The target is a homeodomain-like domain-containing protein from Streptomycetaceae.

Target sequence: MGDEEVQRVSDALEAVEQIADREERVRAKSRIMANQVQRNKVWSRERTELIRELWDNGNGLSYRQIADRLSIKLSTVQDAFRDYRGSGSHRPKATKPEET

Starting minibinder: MTDEELKKMTLKELLIEASDTMDENNRIADILEAAAAGGPGGVRLTPEEMAENWQALADTTTMFLRLLKAIAEKAS

Structure prediction before any mutation:
């Protein structure tokens, strides 16, 4: 399932290298880089959210268990909490049905 | 890193490398975005530093996509 989409990305990158016109090739590569930067920011945020959920404020998995489960370094798990202020965030969530 | 080296990596090693590469790509992108913002409090980069960071962005983007391909092949 996911490998089919990754193969298509790989094929597109190879096709971009085949573009004969130098300016067109640079523009295509720049577009790919910009799209991937945005995707990486989203994926990094989603990873951080999952790390925090698995930890569950100390009631869930240990940092080492999370690193092993997600196949990431322990330091990456630790970094997810570097700026974490806990559950008291003022950022609104859809958990209060009478806010309308 | 060569294609032969990628083929020898386990799925877990590939996932770790992809995670690290994604984080480096994000860091470089943040530096470039801060430099583009300008202003007296923004990040200032020399032309050489700008070129180095753009090259690093391209390199980490390419490596990340190569790692995703290797992951897909290993997991299939």
């Amino acid at each position: 399932m996911g490998d089919e989409e990754v193969q298509r990305v790989s094929d597109a990158l190879e096709a971009v290298e085949q573009i004969a016109d130098r300016e067109e090739r640079v523009r295509a590569k720049s577009r790919i880089m910009a799209n991937q930067v945005q995707r990486n920011k989203v994926w990094s945020r989603e990873r951080t959210e999952l790390i925090r959920e698995l930890w569950d404020n100390g009631n869930g998995l240990s940092y080492r268990q999370i690193a092993d489960r997600l196949s990431i370094k322990l330091s990456t798990v630790q970094d997810a909490f570097r700026d974490y202020r806990g559950s008291g965030s003022h950022r609104p969530k859809a958990t209060k049905p009478e806010e309308t | 890193m060569t294609d032969e080296e990628l083929k020898k990596m386990t799925l877990k090693e590939l996932l770790i490398e992809a995670s690290d590469t994604m984080d480096e790509n994000n860091r470089i992108a943040d530096i470039l975005e801060a430099a583009a913002a300008g202003g007296p409090g923004g990040v200032r980069l020399t032309p050489e530093e700008m070129a180095e960071n753009w090259q690093a962005l391209a390199d980490t983007t390419t490596m990340f996509l190569r790692l995703l391909k290797a992951i897909a092949e290993k997991a299939s």

All structures and outcomes here are computed predictions, untested by experiment.

## Mutant 1: N25H

Q: Binder N25, in helix 2, hydrogen-bonds to target N40. Does N25H send predicted binding up, down or nowhere?

A: Down. The binder can no longer be placed reliably on the target. Histidine's ring may be unable to reproduce the smaller amide's hydrogen bond.

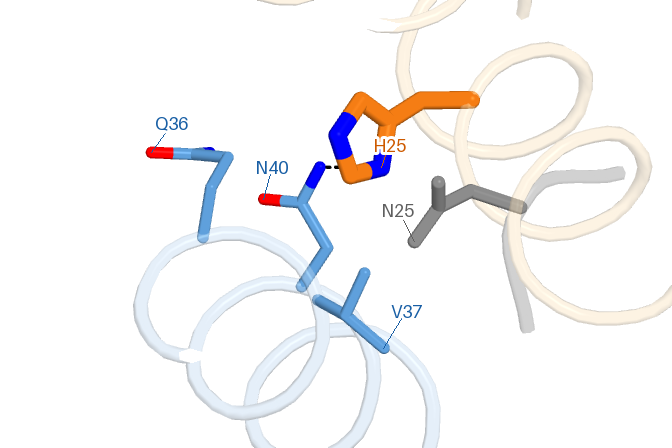
N25H beside target Q36, V37 and N40, with the old side chain gray, the new one orange and target residues blue. Here and below, any dashes link polar atoms that lie close in one sampled model; the text counts only contacts that most of the models share.

## Mutant 2: L15R and M63L

Q: Binder L15 (helix 2) rests against target S71, while binder M63 (helix 3) has no lasting target contact. Would a mutant with L15R and M63L be expected to beat the starting design?

A: Most likely, yes, and it becomes the parent sequence for further substitutions. R15 still meets target S71, and L63 remains off the interface. The contacts don't explain the gain, and either substitution could be responsible.

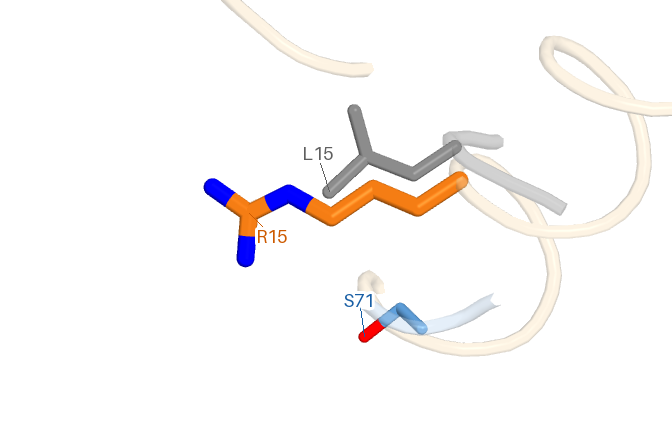
L15R beside target S71.

## Mutant 3: N53L and K69Q

Q: In binder helix 3, N53 has no regular partner and K69 grazes target V6 and Q7. Do N53L and K69Q leave computed affinity intact?

A: Yes, predicted affinity is about the same, so the parent sequence stays. L53 remains unengaged. Q69 settles against target V6 as binder L68 loses that contact, possibly an even trade.

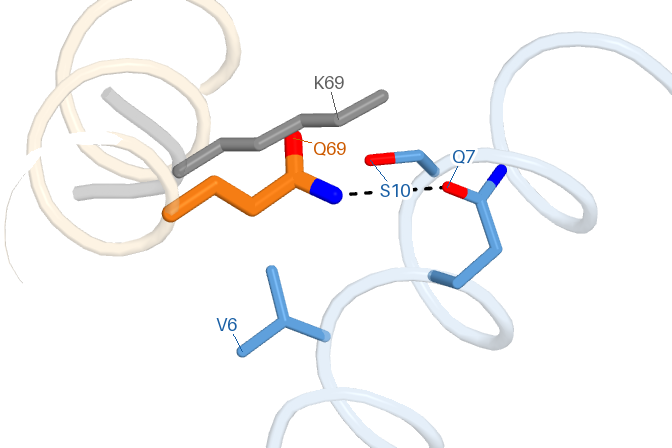
K69Q beside target V6, Q7 and S10.

## Mutant 4: M22T

Q: Binder M22, in helix 2, nestles against target N40, W43 and S44. Up, down or flat: what does M22T do to predicted binding?

A: Sharply down, with no dependable model of the complex. Short, polar threonine probably cannot cover the target's tryptophan as methionine does.

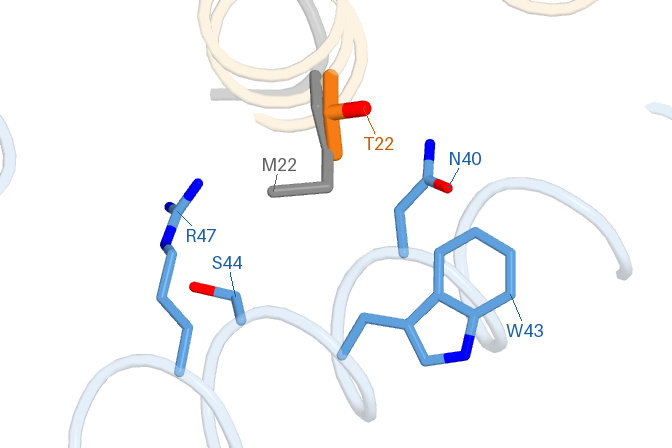
M22T beside target N40, W43, S44 and R47.

## Mutant 5: T62D

Q: Binder T62, in helix 3, makes no consistent target contact. If built, would T62D be expected to outperform the parent sequence?

A: Most likely, by a wide margin, and it is carried forward. D62 only brushes target M33, but other contacts shift. Binder R15 gains a salt bridge to target D3, binder N26 a hydrogen bond to the target's K41 backbone, and binder L68 a contact with target V9. Binder T61 and L65 lose target Q36 and V9, respectively. The benefit may come from this broader resettling.

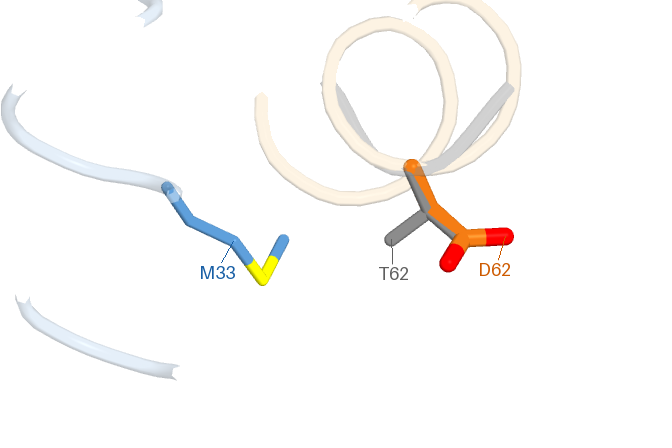
T62D beside target M33, with the old binder laid onto the new pose.

## Mutant 6: I31L

Q: Binder I31, in helix 2, lies outside the interface. Does I31L leave modelled affinity unchanged?

A: No, predicted affinity increases, and I31L joins the parent sequence. L31 also stays clear of the target, yet binder D62 now forms a salt bridge with target K29, and binder T61 reaches target V37. Leucine may act indirectly, adjusting how the binder's helices sit together.

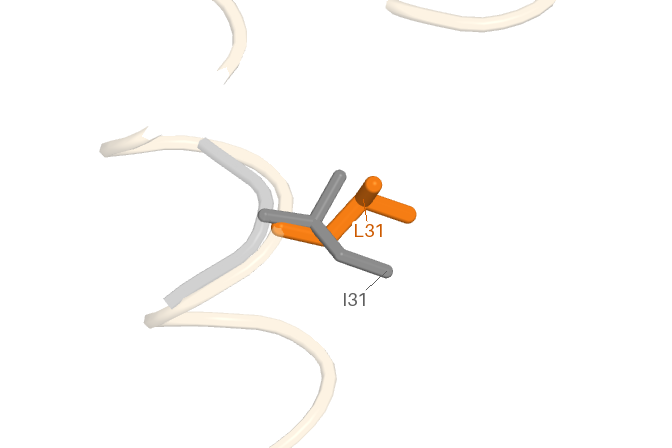
I31L, with no target residue near enough to draw.

## Mutant 7: L65I

Q: Binder L65, in helix 3, sits among target L13, I32, M33 and Q36. With L65I, is predicted binding up, down or flat?

A: Far down. I65 touches target V9 and L13 instead, and the salt bridges to target D3 and K29 disappear. Isoleucine is just as large but branches nearer the backbone, a shape that apparently suits this mostly hydrophobic patch poorly.

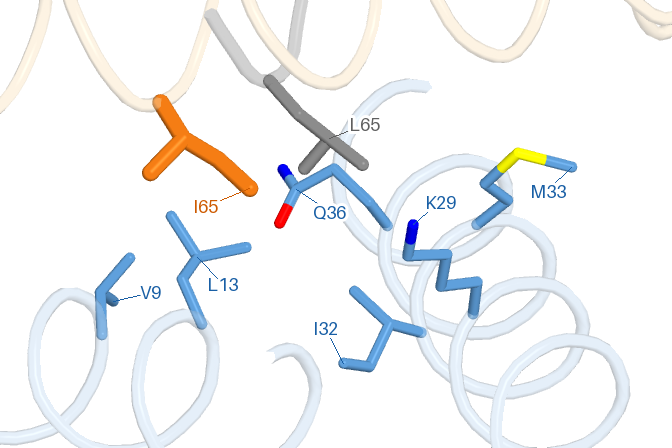
L65I beside target V9, L13, K29, I32, M33 and Q36.

## Mutant 8: K12H

Q: Binder K12, in helix 2, forms a salt bridge with target D68 and hydrogen-bonds to its backbone. Would the K12H mutant be expected to bind better than the parent sequence?

A: Probably not; they are predicted to be about even, and the parent sequence stays. H12 leans on target S71 and hydrogen-bonds to it, perhaps compensating for the lost charge pair.

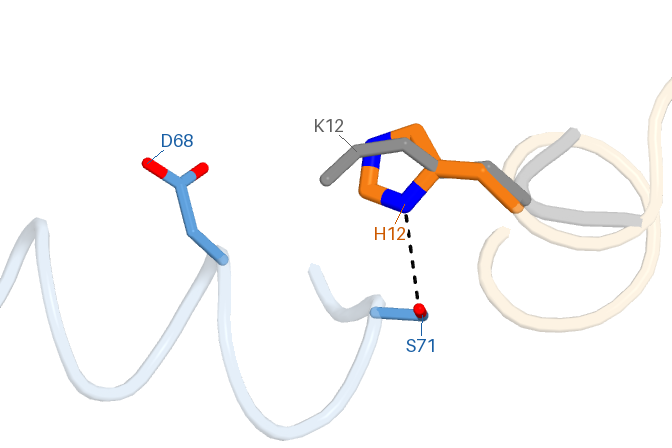
K12H beside target D68 and S71.

## Mutant 9: M22I

Q: Binder M22 lies against target N40, W43 and S44. Does M22I leave computed affinity intact?

A: No, predicted affinity drops steeply. I22 keeps target N40 and W43 but misses S44, and the bridge to target K29 breaks. Together with M22T, this suggests that the site needs methionine's reach and flexibility, beyond simple hydrophobicity.

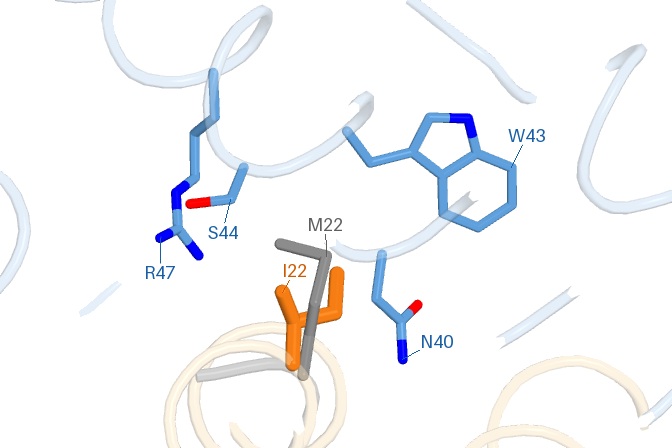
M22I beside target N40, W43, S44 and R47.

## Mutant 10: S19E and D62F

Q: Binder S19 (helix 2) hydrogen-bonds to target R47 and touches I72, while binder D62 pairs with target K29. Up, down or flat: where do S19E and D62F take predicted binding?

A: Down. E19 forms a salt bridge with target R47 and retains I72, and F62 lies against target K29 and I32. Losing the bridges to target K29 and D3 may outweigh these gains, though the substitutions' effects cannot be separated.

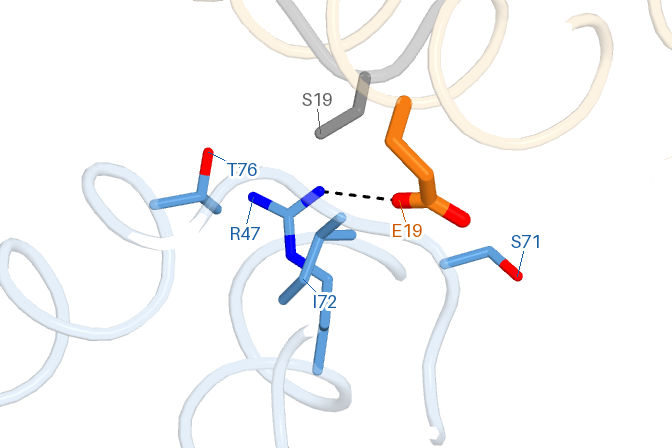
S19E beside target R47, S71, I72 and T76.

## Mutant 11: N26S

Q: Binder N26, in helix 2, fits against target N40 and K41, hydrogen-bonding to the N40 backbone. Assuming N26S were made, would it be expected to beat the parent sequence?

A: Probably not; it is predicted to fall far short. S26 only skims those residues, and the bridges to target D3 and K29 vanish. Serine seems too short to keep the backbone hydrogen bond.

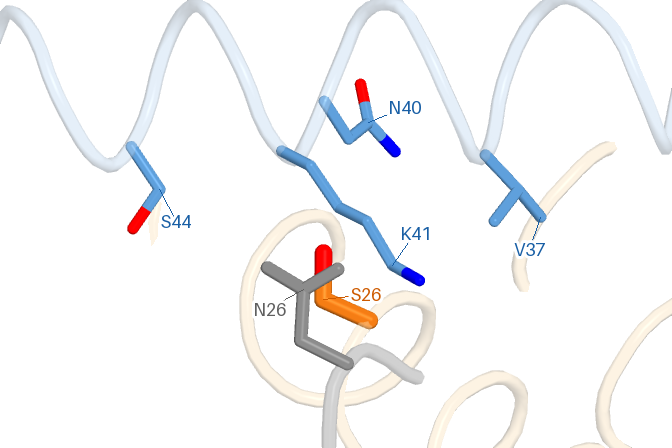
N26S beside target V37, N40, K41 and S44.

## Mutant 12: N26E and F64E

Q: Binder N26 bonds to the target's N40 backbone, and binder F64 (helix 3) presses against target Q36, N40 and W43. Do N26E and F64E preserve modelled affinity?

A: No, predicted affinity plunges. E26 makes only glancing contact with target N40, K41 and S44, while E64 hydrogen-bonds to target Q36 and N40. Glutamate offers neither asparagine's hydrogen-bond donor nor phenylalanine's ring, and either loss could matter.

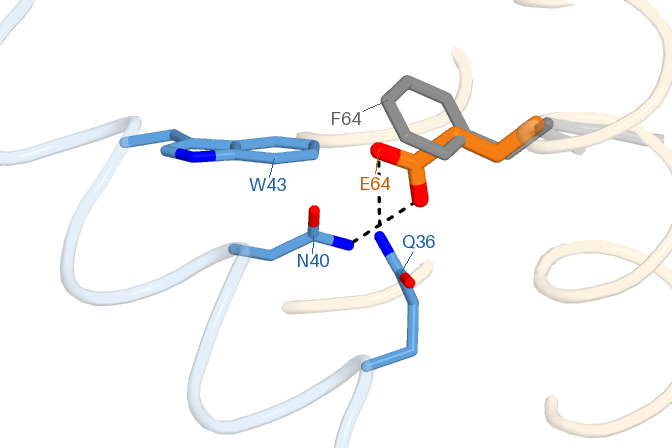
F64E beside target Q36, N40 and W43, with the old binder laid onto the new pose.

## Mutant 13: N26Y

Q: N26Y replaces the binder amide that meets target N40 and K41 with an aromatic side chain. Is predicted binding up, down or flat?

A: Far down, and the binder's placement becomes uncertain. Tyrosine is probably too bulky. With smaller serine also faring badly, the site appears to favor asparagine's particular size and hydrogen bonding.

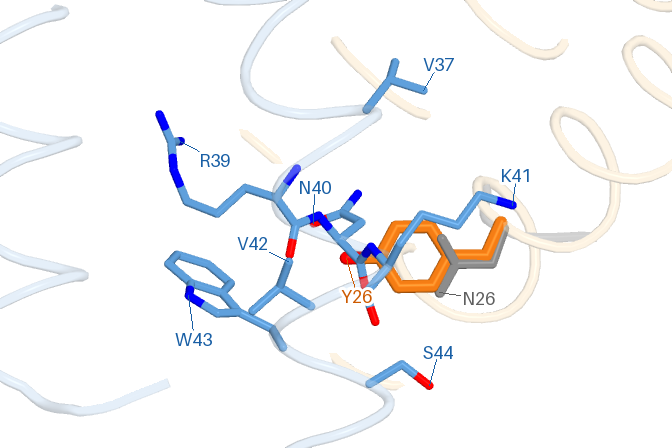
N26Y laid onto the earlier design's pose, beside target residues including N40, K41 and S44.

## Mutant 14: A72T

Q: Binder A72, in helix 3, lightly touches target V6, Q7 and S10. Would A72T be expected to improve on the parent sequence?

A: Probably not; it is predicted to trail badly. T72 sits more firmly against target V6 and Q7, and binder K69 pairs with target E14, but contacts with target K29 and I32 are lost. Extra bulk here may shift the helix.

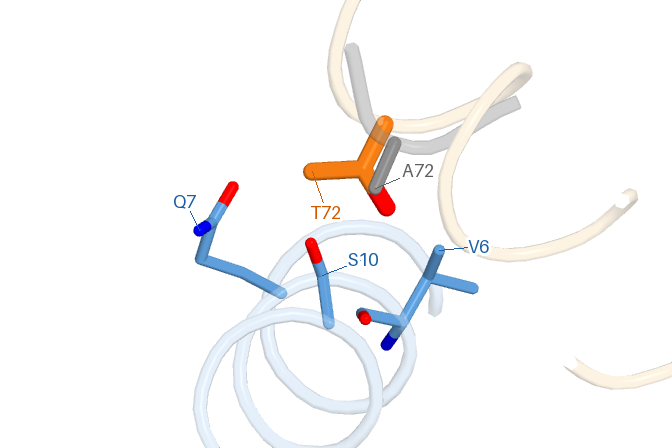
A72T beside target V6, Q7 and S10.

## Mutant 15: D20W

Q: Binder D20, in helix 2, lies against target K73 and forms a salt bridge with it. Does D20W leave computed affinity intact?

A: Yes, predicted affinity holds roughly level, and the parent sequence is retained. W20 still rests on target K73, so contact between the ring and lysine's hydrocarbon chain may replace the charge attraction.

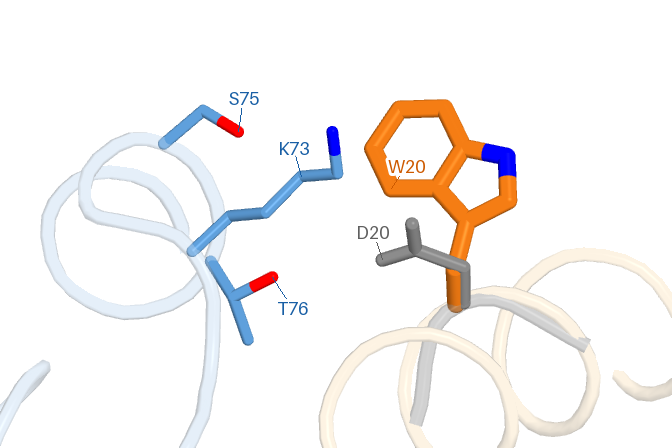
D20W beside target K73, S75 and T76.

## Mutant 16: L68Y

Q: Binder L68, in helix 3, tucks against target V6, V9 and W43. Up, down or flat: how does L68Y affect predicted binding?

A: Steeply down. Y68 keeps only target V6, and the bridges to target D3 and K29 break. A larger ring with a polar tip probably fits this hydrophobic spot poorly.

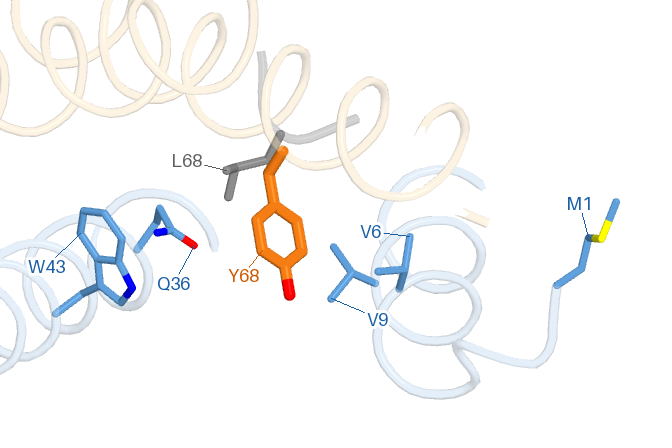
L68Y beside target M1, V6, V9, Q36 and W43.

## Mutant 17: F64Y

Q: Binder F64 contacts target Q36, N40 and W43. If F64Y were built, would it be expected to surpass the parent sequence?

A: Probably not; it is predicted to be much weaker. No reliable arrangement of the complex emerges. Tyrosine adds only a hydroxyl, which suggests that the ring's tip lacks room or a polar partner.

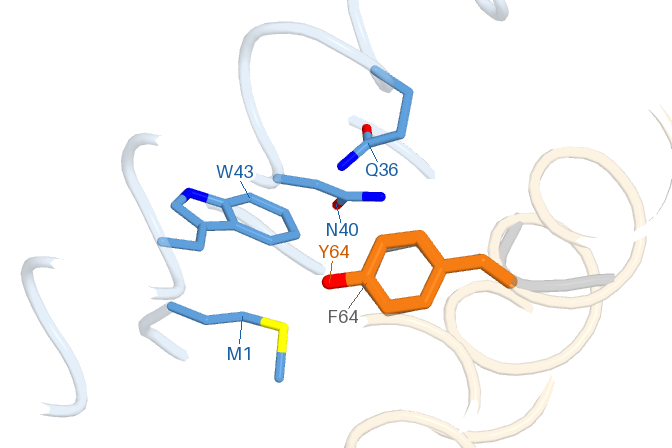
F64Y laid onto the earlier design's pose, beside target M1, Q36, N40 and W43.

## Mutant 18: D23W and A72L

Q: Binder D23 (helix 2) forms a salt bridge with target R47, and binder A72 grazes target V6, Q7 and S10. Do D23W and A72L leave modelled affinity unchanged?

A: No, predicted affinity falls sharply, and the binding geometry is unresolved. Removing the charge pair could be responsible, as could enlarging position 72, where threonine is already costly.

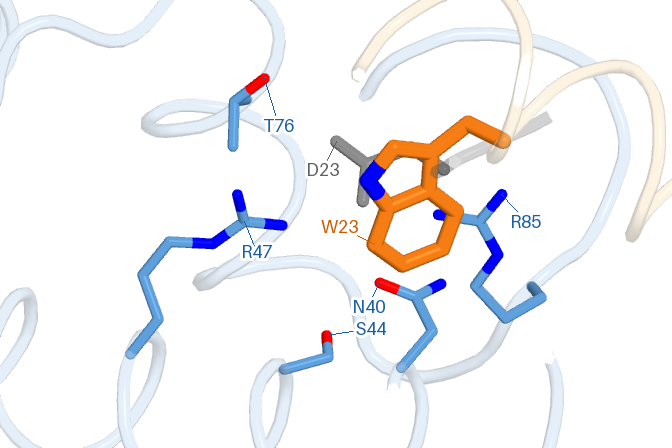
D23W beside target N40, S44, R47, T76 and R85.

## Mutant 19: L31E and F64L

Q: Binder L31 sits off the interface, while binder F64 meets target Q36, N40 and W43. With L31E and F64L, is predicted binding up, down or flat?

A: Far down, with no trustworthy placement of the binder. A charge at 31 might disturb the binder's fold, or leucine might underfill the site at 64; this mutant cannot distinguish them.

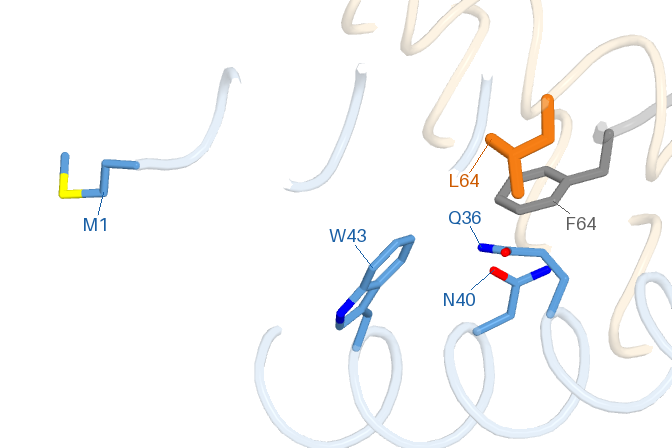
F64L beside target M1, Q36, N40 and W43.

## What this target wants

The best design is mutant 6, carrying L15R, I31L, T62D and M63L. It is predicted to bind far better than the start, with a confidently modelled interface.

Final sequence: MTDEELKKMTLKELRIEASDTMDENNRIADLLEAAAAGGPGGVRLTPEEMAENWQALADTTDLFLRLLKAIAEKAS

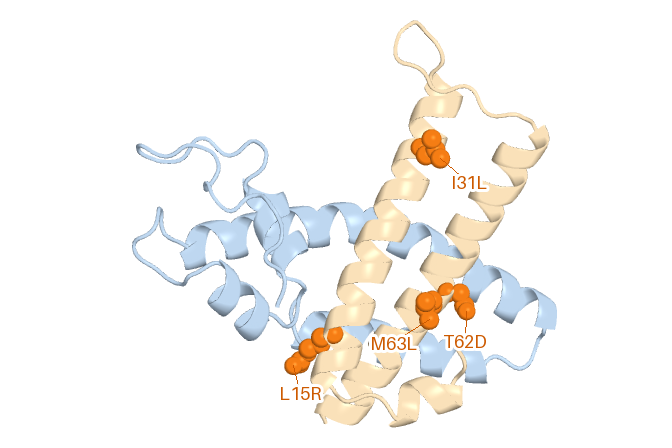
The final complex, with the target pale blue, the binder pale orange and side chains that differ from the start as orange spheres.

The predictions favor a close fit around target N40 and W43: flexible methionine at binder position 22, hydrogen-bonding asparagines at 25 and 26, and phenylalanine at 64. Along binder helix 3, they favor leucines at 65 and 68 against the target's hydrophobic surface, and small alanine at 72.

Around this core, binder K12, R15, D20, D23, D30 and D62 pair with target D68, D3, K73, R47, K41 and K29, respectively. Aspartate at 62 brings the largest predicted gain, even before its salt bridge appears, and leucine at 31 helps without touching the target. Some charges look replaceable, since binder position 12 accepts histidine and 20 accepts tryptophan.

The predictions argue against branching near the backbone at binder positions 22 and 65, resizing 26, placing tyrosine at 64 or 68, and adding bulk at 72. At these positions, even a conservative substitution can carry a large predicted cost.